# Side-chain replacements in a minibinder against a peptidase A4 family protein

The target is a peptidase A4 family protein from Paenibacillaceae.

Target sequence: MVNHPCLTDKSNASNKQSSAFGWSSKNWSGYTVTGRKGAFNRISGEWIVPYVKPTYKSTYSSAWIGIDGFKNSSLIQTGTGHEFVNGIARYYAWWEILPDAETVISFPVYPGDHMKGTITKISHTKWSITLRNLSRNWTFRTLQRYTGPQTSGEWIMEAPEVDGSIAKLARVCTTYFNCCRINGKRPRLTLSNGGIMVQNNITVAVPSSPSHRGDSFSVKRIY

Starting binder sequence: DRFRGRDYLEVFREALKKGEAEVEEFLEYLRKNHPKYGEKKEKALERYRNGEVDVEDLFVPSIR

Structure prediction before any mutation:
Amino acid sequence: MVNHPCLTDKSNASNKQSSAFGWSSKNWSGYTVTGRKGAFNRISGEWIVPYVKPTYKSTYSSAWIGIDGFKNSSLIQTGTGHEFVNGIARYYAWWEILPDAETVISFPVYPGDHMKGTITKISHTKWSITLRNLSRNWTFRTLQRYTGPQTSGEWIMEAPEVDGSIAKLARVCTTYFNCCRINGKRPRLTLSNGGIMVQNNITVAVPSSPSHRGDSFSVKRIY
Amino acid sequence: DRFRGRDYLEVFREALKKGEAEVEEFLEYLRKNHPKYGEKKEKALERYRNGEVDVEDLFVPSIR
């Protein structure tokens, strides 16, 4: 039974919590933790792949977990993409280690799928990236070289850069992140870890407050 | 090479402050060493120069 598309995803910016968030970004919304060099050896999280509504112009989004990339050029990440391009909704899985381009994972992704990602340090320069689709019963794993500073971990809904500019955020349903872990433990997220997506002085996406346990939240497209 | 191993967002910000010669030298390094990243940053810089995007777009951490 297909749960309905997000026809009720009306913006609710009246929450008044947007001013209490710790950061803003043109292309990220979600939660980050920061620390000293080498603070973060492992990140994991789960999300539900959001439905994408049709748009006249090409629109893009992604949901992912990663280490680094918050105010620096290093980033090891894995996630899903959700796009509406040339009249077609497209959903796919990927991983990426900046500055290299993303690698598409050829296993299928559909809206409503339950994803689980894990990125963990194996040795000084060897890292494991695992992405699972729990709805479709597949697991992808790769071992990669990565030498970034390990100073942030994050769970993000993103308007990615396409052809040299930040893309228009896809009209996605609310994206749910659950079971967030950093170094194998609950990150104890607070509003100060959260950030809003702002483009041209307009708030585009906002995360919820974290759950009581500090390990779950959602990101809602507002504009 | 003086760019290798550095935080490339920091390098890019510094190069923009120093001027066009420094920017071009960094872009040439990127073309040789990280061609896909370099291509995206070159496109972003072109759009910035044409007034199509703001300077903040040059510093985004994602290159997707």
């Amino acid at each position: 039974m297909v749960n309905h598309p997000c026809l009720t995803d009306k913006s609710n910016a009246s929450n008044k919590q947007s001013s209490a968030f710790g950061w803003s970004s043109k292309n990220w919304s979600g939660y980050t933790v920061t620390g000293r060099k080498g603070a973060f050896n492992r990140i994991s999280g789960e999300w539900i792949v959001p439905y994408v509504k049709p748009t006249y112009k090409s629109t893009y989004s992604s949901a992912w977990i990663g280490i680094d990339g918050f105010k620096n050029s290093s980033l090891i990440q894995t996630g899903t993409g959700h796009e509406f391009v040339n009249g077609i909704a497209r959903y796919y899985a990927w991983w990426e280690i900046l500055p290299d381009a993303e690698t598409v994972i050829s296993f299928p992704v559909y809206p409503g799928d339950h994803m689980k990602g894990t990125i963990t340090k194996i040795s000084h320069t060897k890292w494991s990236i695992t992405l699972r689709n729990l709805s479709r019963n597949w697991t992808f794993r790769t071992l990669q070289r990565y030498t970034g500073p390990q100073t942030s971990g994050e769970w993000i809904m993103e308007a990615p850069e396409v052809d040299g500019s930040i893309a228009k955020l896809a009209r996605v349903c609310t994206t749910y992140f659950n079971c967030c872990r950093i170094n194998g433990k609950r990150p104890r997220l607070t509003l100060s870890n959260g950030g809003i997506m702002v483009q041209n002085n307009i708030t585009v996406a906002v995360p919820s407050s974290p759950s009581h346990r500090g390990d779950s939240f959602s990101v809602k497209r507002i504009y | 090479d003086r760019f290798r191993g550095r935080d490339y967002l920091e390098v890019f910000r510094e190069a923009l402050k120093k001027g066009e010669a420094e920017v071009e030298e960094f872009l040439e390094y990127l073309r040789k060493n990280h061609p896909k990243y370099g291509e995206k940053k070159e496109k972003a810089l072109e759009r910035y120069r044409n007034g199509e995007v703001d300077v903040e777009d040059l510093f985004v951490p994602s290159i997707r």

Every structure and every verdict on binding here is computed, not measured.

## Round 1: Tyr37 to Arg, Arg47 to Glu, Ile63 to Leu

The binder takes Tyr37 to Arg and Arg47 to Glu in helix 3, plus Ile63 to Leu in its C-terminal tail, and the predicted effect is negative. Neither version is placed reliably on the target, so contacts cannot explain the difference. The starting design remains the parent sequence.

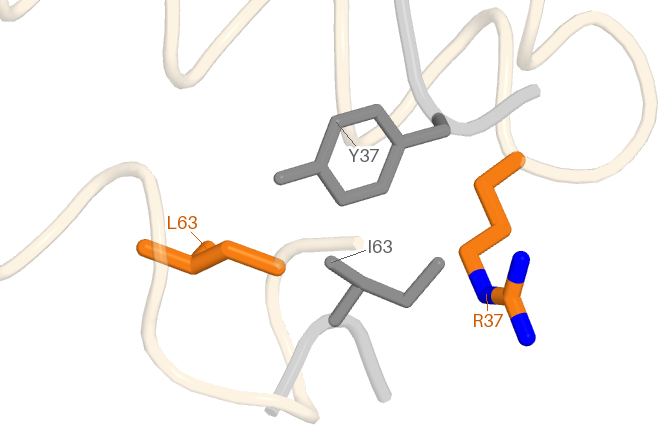
Ile63 to Leu and Tyr37 to Arg, with the old binder laid onto the new pose: old side chains are gray, new ones orange and target residues blue, though none is near enough to draw here. Here and below, any dashes link polar atoms that lie close in one sampled model; the text counts only contacts that most of the models share.

## Round 2: Tyr37 to Glu

Tyr37 to Glu, alone in helix 3, is disfavored by the calculation. An aromatic ring gives way to a negative charge, but without a trustworthy model of either complex the cause stays open.

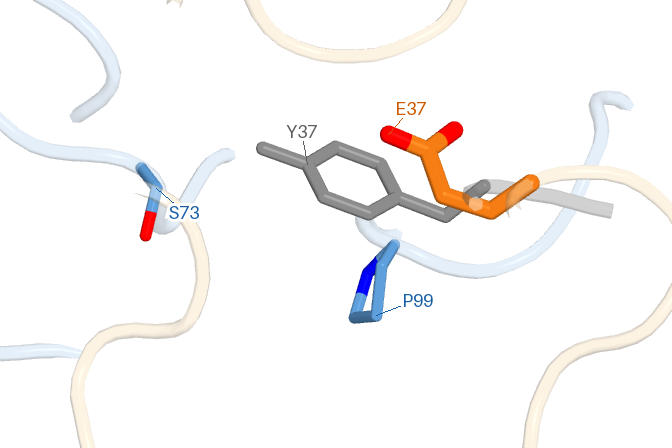
Tyr37 to Glu, with target Ser73 and Pro99.

## Round 3: Pro61 to Ile

With Pro61 to Ile in the tail, the modelled interface improves greatly, and this becomes the parent sequence. The binder now has a well-defined placement. Ile61 makes backbone hydrogen bonds to target Asn27 and Trp28 and nestles against target Trp28, Gly69, Ser73 and Leu98.

Proline restricts the backbone and has no amide hydrogen to donate. Isoleucine probably helps both by freeing that donor and by supplying a hydrophobic side chain of suitable size.

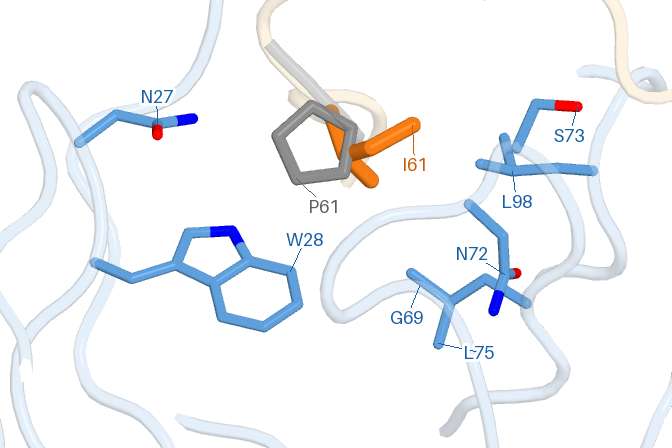
Pro61 to Ile, with target Asn27, Trp28, Gly69, Ser73 and Leu98.

## Round 4: Lys40 to Arg

Lys40 to Arg in helix 3 is predicted to strengthen binding and is kept. The lysine only grazes target Glu161, whereas the arginine forms a salt bridge with it. Since the charge is unchanged, the gain plausibly comes from arginine's longer reach and broader charged group.

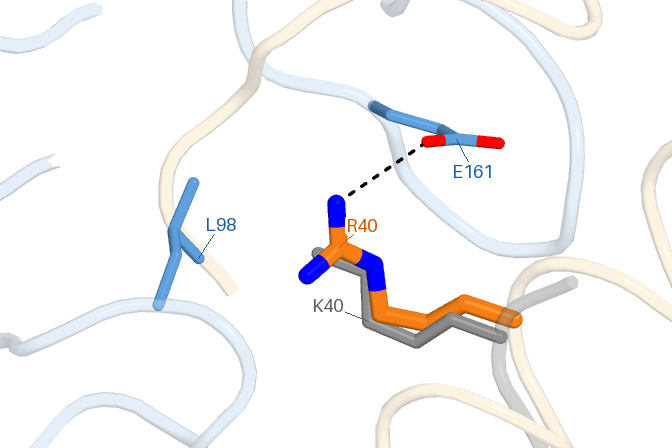
Lys40 to Arg, with target Leu98 and Glu161.

## Round 5: His34 to Tyr, Ile63 to Arg

His34 to Tyr, in the loop before helix 3, and Ile63 to Arg, in the tail, have a positive predicted effect, and both carry forward. Tyr34 keeps the contact with target Pro99 and adds Asp100. Arg63 still lies against target Trp94 and retains the backbone hydrogen bond to Glu158, while adding a hydrogen bond to Tyr92 and turning simple contact with Glu102 into a salt bridge.

Arginine seems well matched to this aromatic, acidic patch. Binder Arg47 also gains a salt bridge with target Asp163, and neither replacement can be credited alone.

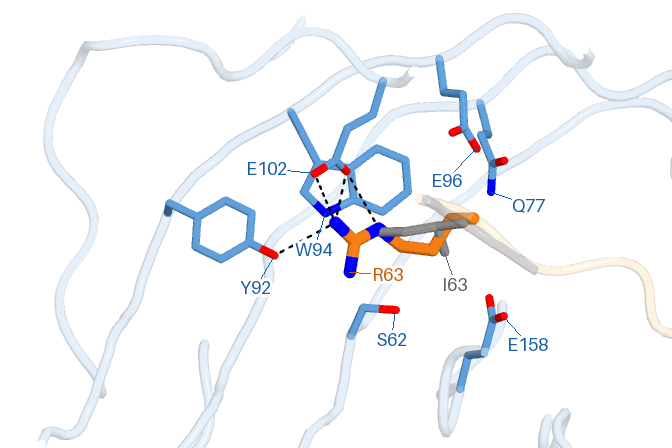
Ile63 to Arg, with target Ser62, Tyr92, Trp94, Glu102 and Glu158.

## Round 6: Leu9 to Met, Asp54 to Asn, Ser62 to Gly

Leu9 to Met in helix 1 comes with the loop replacements Asp54 to Asn and Ser62 to Gly, and the modelled interface deteriorates sharply. Met9 touches the same residues as leucine, but neutral Asn54 loses the salt bridge with target Lys26. Gly62, lacking serine's hydroxyl, loses hydrogen bonds to target Glu158 and the backbone of Glu161, and may also loosen the tail. Either position could account for the decline.

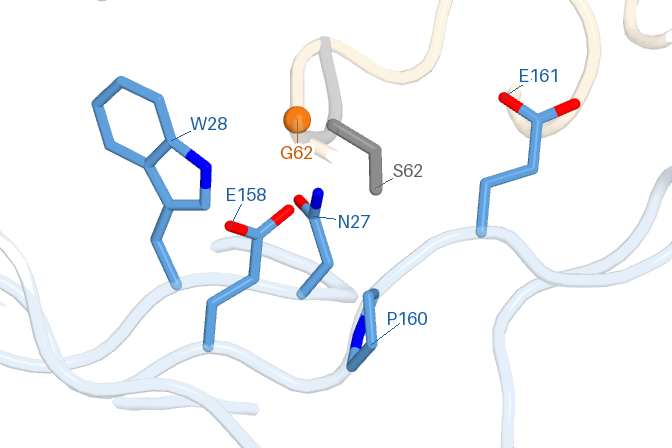
Binder Ser62 to Gly, with target Asn27, Trp28, Glu158, Pro160 and Glu161.

## Round 7: Asp7 to Tyr, Arg40 to Phe, Ile61 to Ala

Together, Asp7 to Tyr, Arg40 to Phe and Ile61 to Ala are strongly disfavored by the calculation, which can no longer place the binder reliably. In the parent sequence, loop residue Asp7 hydrogen-bonds to target Ser73, Arg40 pairs with target Glu161, and Ile61 rests on target Trp28. Altering a polar contact, a charge pair and a hydrophobic anchor at once hides which matters most.

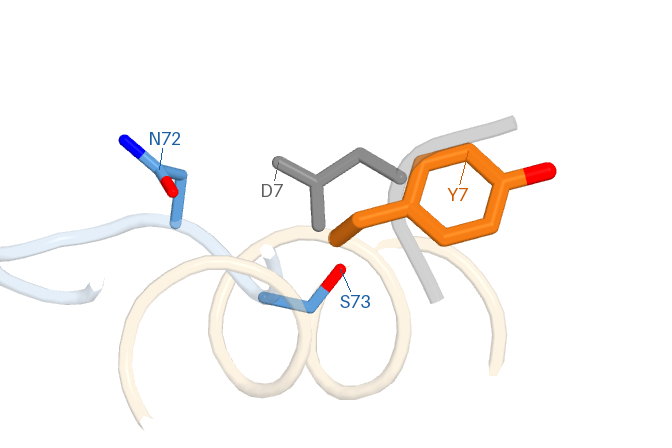
Asp7 to Tyr, with the variant laid onto the earlier pose beside target Asn72 and Ser73.

## Round 8: Val53 to Ile, Asp54 to Glu, Glu56 to Ser

Val53 to Ile, Asp54 to Glu and Glu56 to Ser, where a loop enters helix 4, are favored by the calculation and join the parent sequence. Ile53 only brushes the target, and Glu54 preserves the salt bridge with target Lys26. Ser56 hydrogen-bonds to that lysine, where Glu56 had no lasting contact, and binder Val60 now touches it too. Fuller engagement of Lys26 is a reasonable explanation for the joint gain.

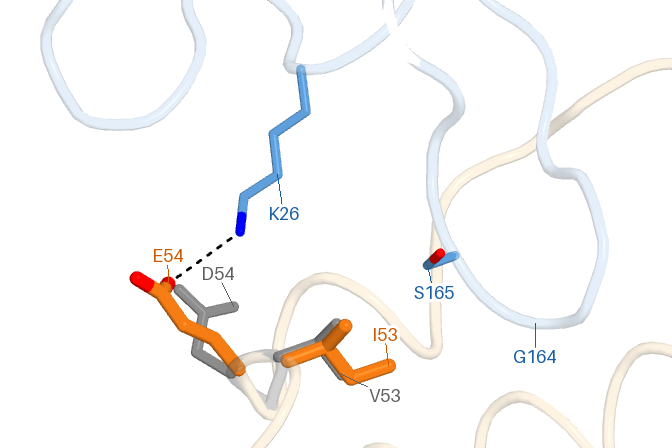
Val53 to Ile and Asp54 to Glu, with target Lys26, Gly164 and Ser165.

## Round 9: Tyr34 to Phe, Lys43 to Ala, Arg47 to Tyr

The predicted effect of Tyr34 to Phe, Lys43 to Ala and Arg47 to Tyr is strongly negative, leaving no dependable complex. Beforehand, Tyr34 lies against target Pro99 and Asp100, while Lys43 and Arg47 reach from helix 3 to target Asp163 and Gly164. Removing positive charges beside an aspartate is a likely cost, though the missing hydroxyl at position 34 may contribute.

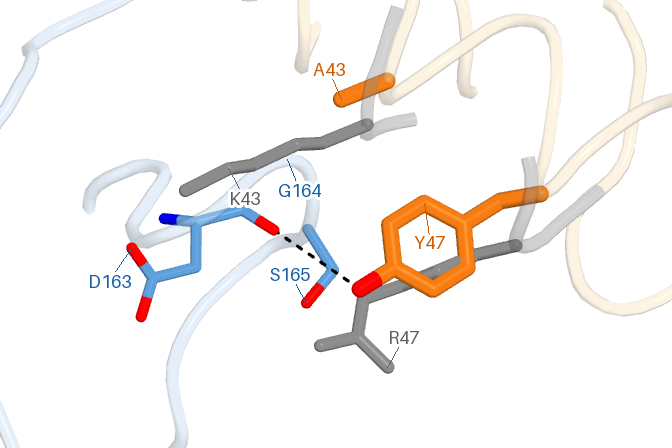
Arg47 to Tyr and Lys43 to Ala, with target Asp163, Gly164 and Ser165.

## Round 10: Arg63 to Pro

Arg63 to Pro in the tail is predicted to weaken binding greatly. Proline still touches target Trp94, but the salt bridge with Glu102, the hydrogen bond to Tyr92 and the backbone hydrogen bond to Glu158 all disappear. Nonpolar contact apparently cannot make up for losing both the side chain's polar groups and the backbone amide hydrogen.

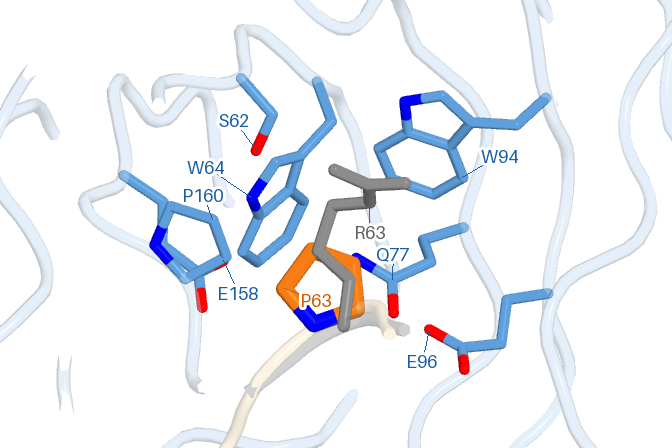
Arg63 to Pro, with target Trp64, Trp94, Glu96, Glu158 and Pro160.

## Round 11: Leu9 to Tyr, Ile61 to Tyr

With Leu9 to Tyr in helix 1 and Ile61 to Tyr in the tail, the modelled interface deteriorates severely. Tyr9 stays against target Ser73, but Tyr61 loses the backbone hydrogen bonds to target Asn27 and Trp28. Binder Ser62 and Arg63 lose their bonds to target Glu158, as does Arg64 to target Glu96. This suggests that a bulky ring at position 61 displaces the whole tail, although that replacement is not tested alone.

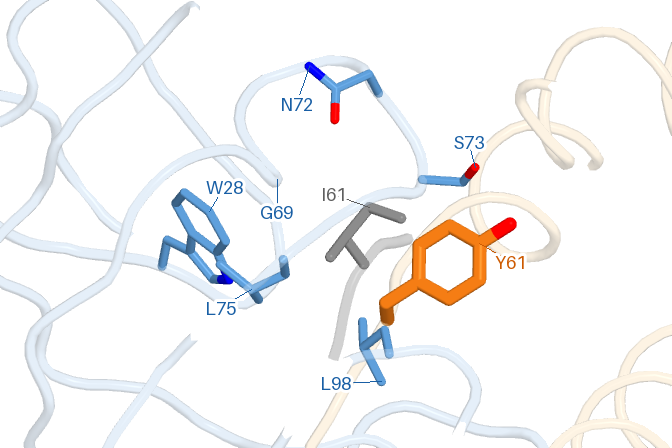
Ile61 to Tyr, with target Trp28, Gly69, Ser73, Leu75 and Leu98.

## Round 12: Asp57 to Ala, Arg64 to Pro

The calculation heavily disfavors Asp57 to Ala in helix 4 combined with Arg64 to Pro at the C-terminus, and the binder's placement becomes uncertain. In the parent sequence, Asp57 forms a salt bridge with target Lys26, while Arg64 pairs with target Glu83 and makes a backbone hydrogen bond to Glu96. Neither new side chain carries a charge, and proline may disrupt the backbone bond as well.

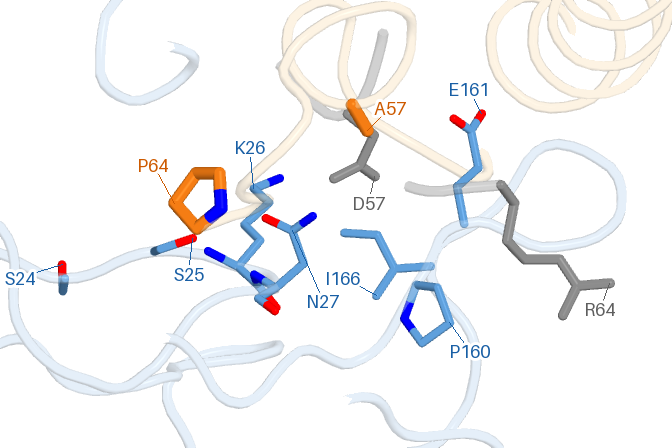
Arg64 to Pro and Asp57 to Ala, with the variant laid onto the earlier pose near target Lys26, Asn27, Pro160 and Glu161.

## Round 13: Asp7 to Ala, Lys43 to Glu, Arg47 to Glu

Asp7 to Ala, Lys43 to Glu and Arg47 to Glu have a large negative predicted effect, and no reliable arrangement emerges. Alanine lacks the carboxylate with which Asp7 can hydrogen-bond to target Ser73. The glutamates bring negative charge to the face of helix 3 that meets target Asp163, so repulsion is a plausible further cost.

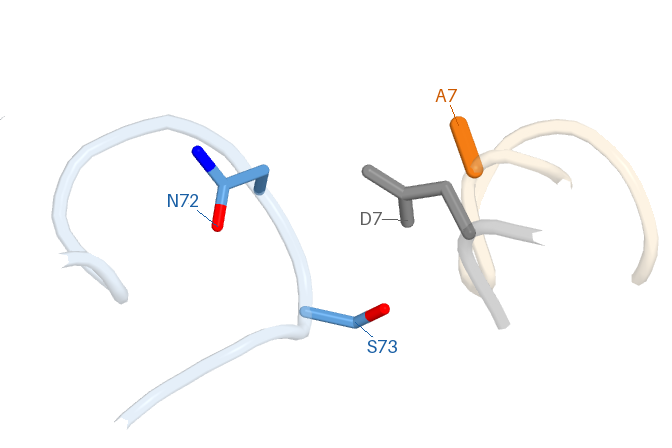
Asp7 to Ala, with the variant laid onto the earlier pose beside target Asn72 and Ser73.

## Round 14: Val60 to Phe, Arg64 to His

In the tail, Val60 to Phe and Arg64 to His are predicted to weaken binding substantially, and the complex is no longer well defined. Val60 normally sits against target Lys26 and Ile166, where phenylalanine may be too large. Histidine, shorter than arginine and mostly neutral, is unlikely to preserve the salt bridge with target Glu83. The two effects cannot be separated.

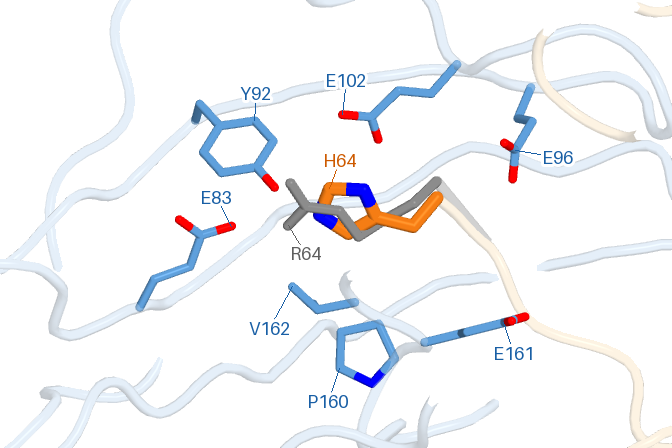
Arg64 to His, with target Glu83, Glu96, Pro160 and Val162.

## Round 15: Ser62 to His

Binder Ser62 to His makes the modelled interface deteriorate sharply. The histidine finds a hydrogen bond to target Asn27 and touches Ile166, but gives up serine's bonds to Glu158 and the backbone of Glu161. This tail position appears to need a small, precisely placed hydroxyl, which also fits the result with glycine in round 6.

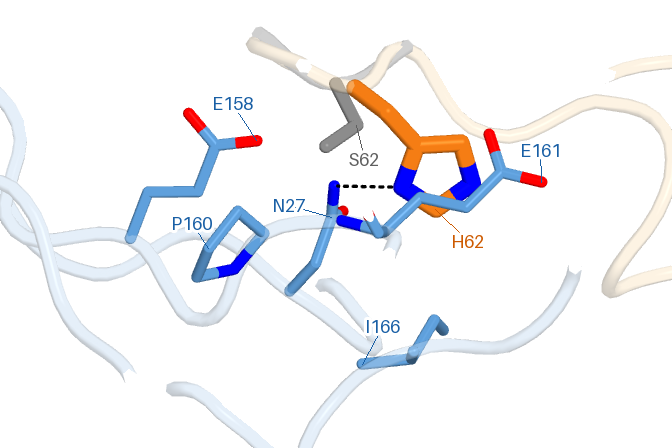
Binder Ser62 to His, with target Asn27, Glu158, Glu161 and Ile166.

## Round 16: Arg63 to His

Arg63 to His leaves predicted binding about the same, so the parent sequence keeps arginine. Histidine hydrogen-bonds to target Ser62, Trp94 and Glu102 and, unlike proline, preserves the backbone bond to Glu158. The salt bridge therefore looks replaceable when other polar contacts form and the backbone stays engaged.

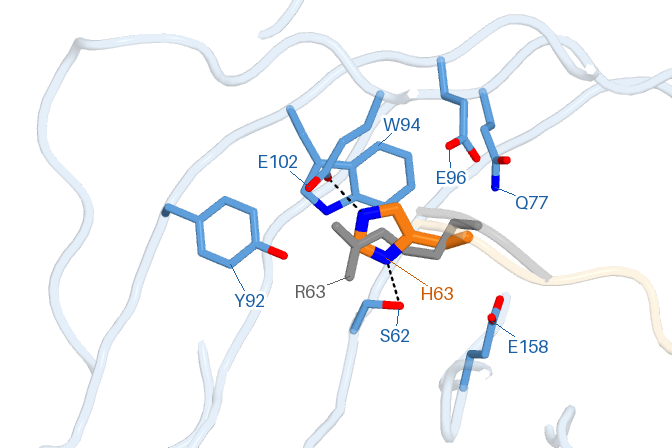
Arg63 to His, with target Ser62, Tyr92, Trp94, Glu102 and Glu158.

## Round 17: Leu9 to Asn, Lys17 to Glu, Val55 to Glu

Leu9 to Asn and Lys17 to Glu in helix 1, with Val55 to Glu in helix 4, have a positive predicted effect and are kept. Asn9 stays against target Ser73 and adds a backbone hydrogen bond to it, while binder Val60 loses contact with target Lys26. Positions 17 and 55 have no persistent target contact before or after. The new bond may explain the gain, but indirect effects of the glutamates remain possible.

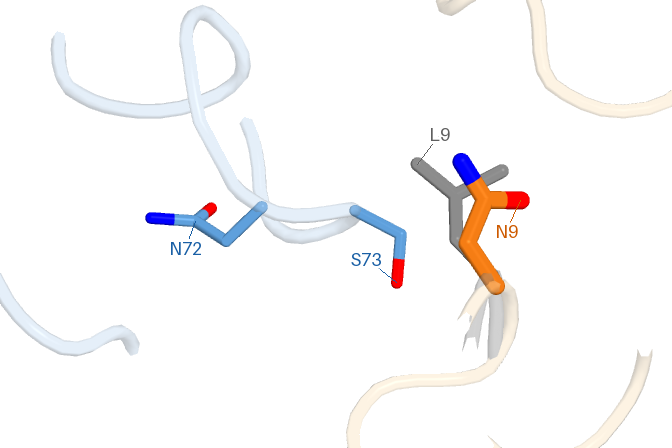
Leu9 to Asn, with target Asn72 and Ser73.

## The resulting design

The best design overall comes from round 17 and carries the replacements of rounds 3, 4, 5, 8 and 17. Its interface is modelled with confidence and is greatly favored over the start.

Final binder sequence: DRFRGRDYNEVFREALEKGEAEVEEFLEYLRKNYPKYGERKEKALERYRNGEIEESDLFVISRR

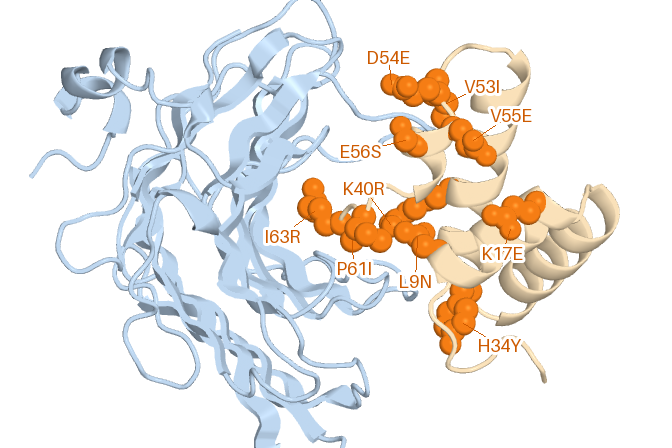
The whole final complex, with the target pale blue, the binder pale orange and side chains that differ from the start as orange spheres.

## What this target wants from a binder

Above all, the predictions favor a binder tail that hydrogen-bonds through its backbone to target Asn27, Trp28, Glu96 and Glu158. They prefer a medium-sized hydrophobic isoleucine at binder position 61, a small serine at 62, and arginine or histidine at 63. Val60 and Arg64 also look worth keeping, though they are changed only in combinations.

Around the tail, the calculation favors complementary charges, mostly on evidence from grouped replacements. Binder Lys43 and Arg47 face target Asp163, and binder Glu54 and Asp57, helped by Ser56, surround target Lys26. Arginine is preferred at position 40, although its salt bridge with target Glu161 does not persist in the final model. Polar Asp7 and Asn9 suit target Ser73, while aromatic Tyr34 and Tyr37 cover target Pro99.

The predictions argue against proline at 61 or 63 and histidine at 62. Less directly, they disfavor alanine or tyrosine at 61, glycine at 62, proline at 64, and removing or reversing the positive charges that helix 3 presents to the target.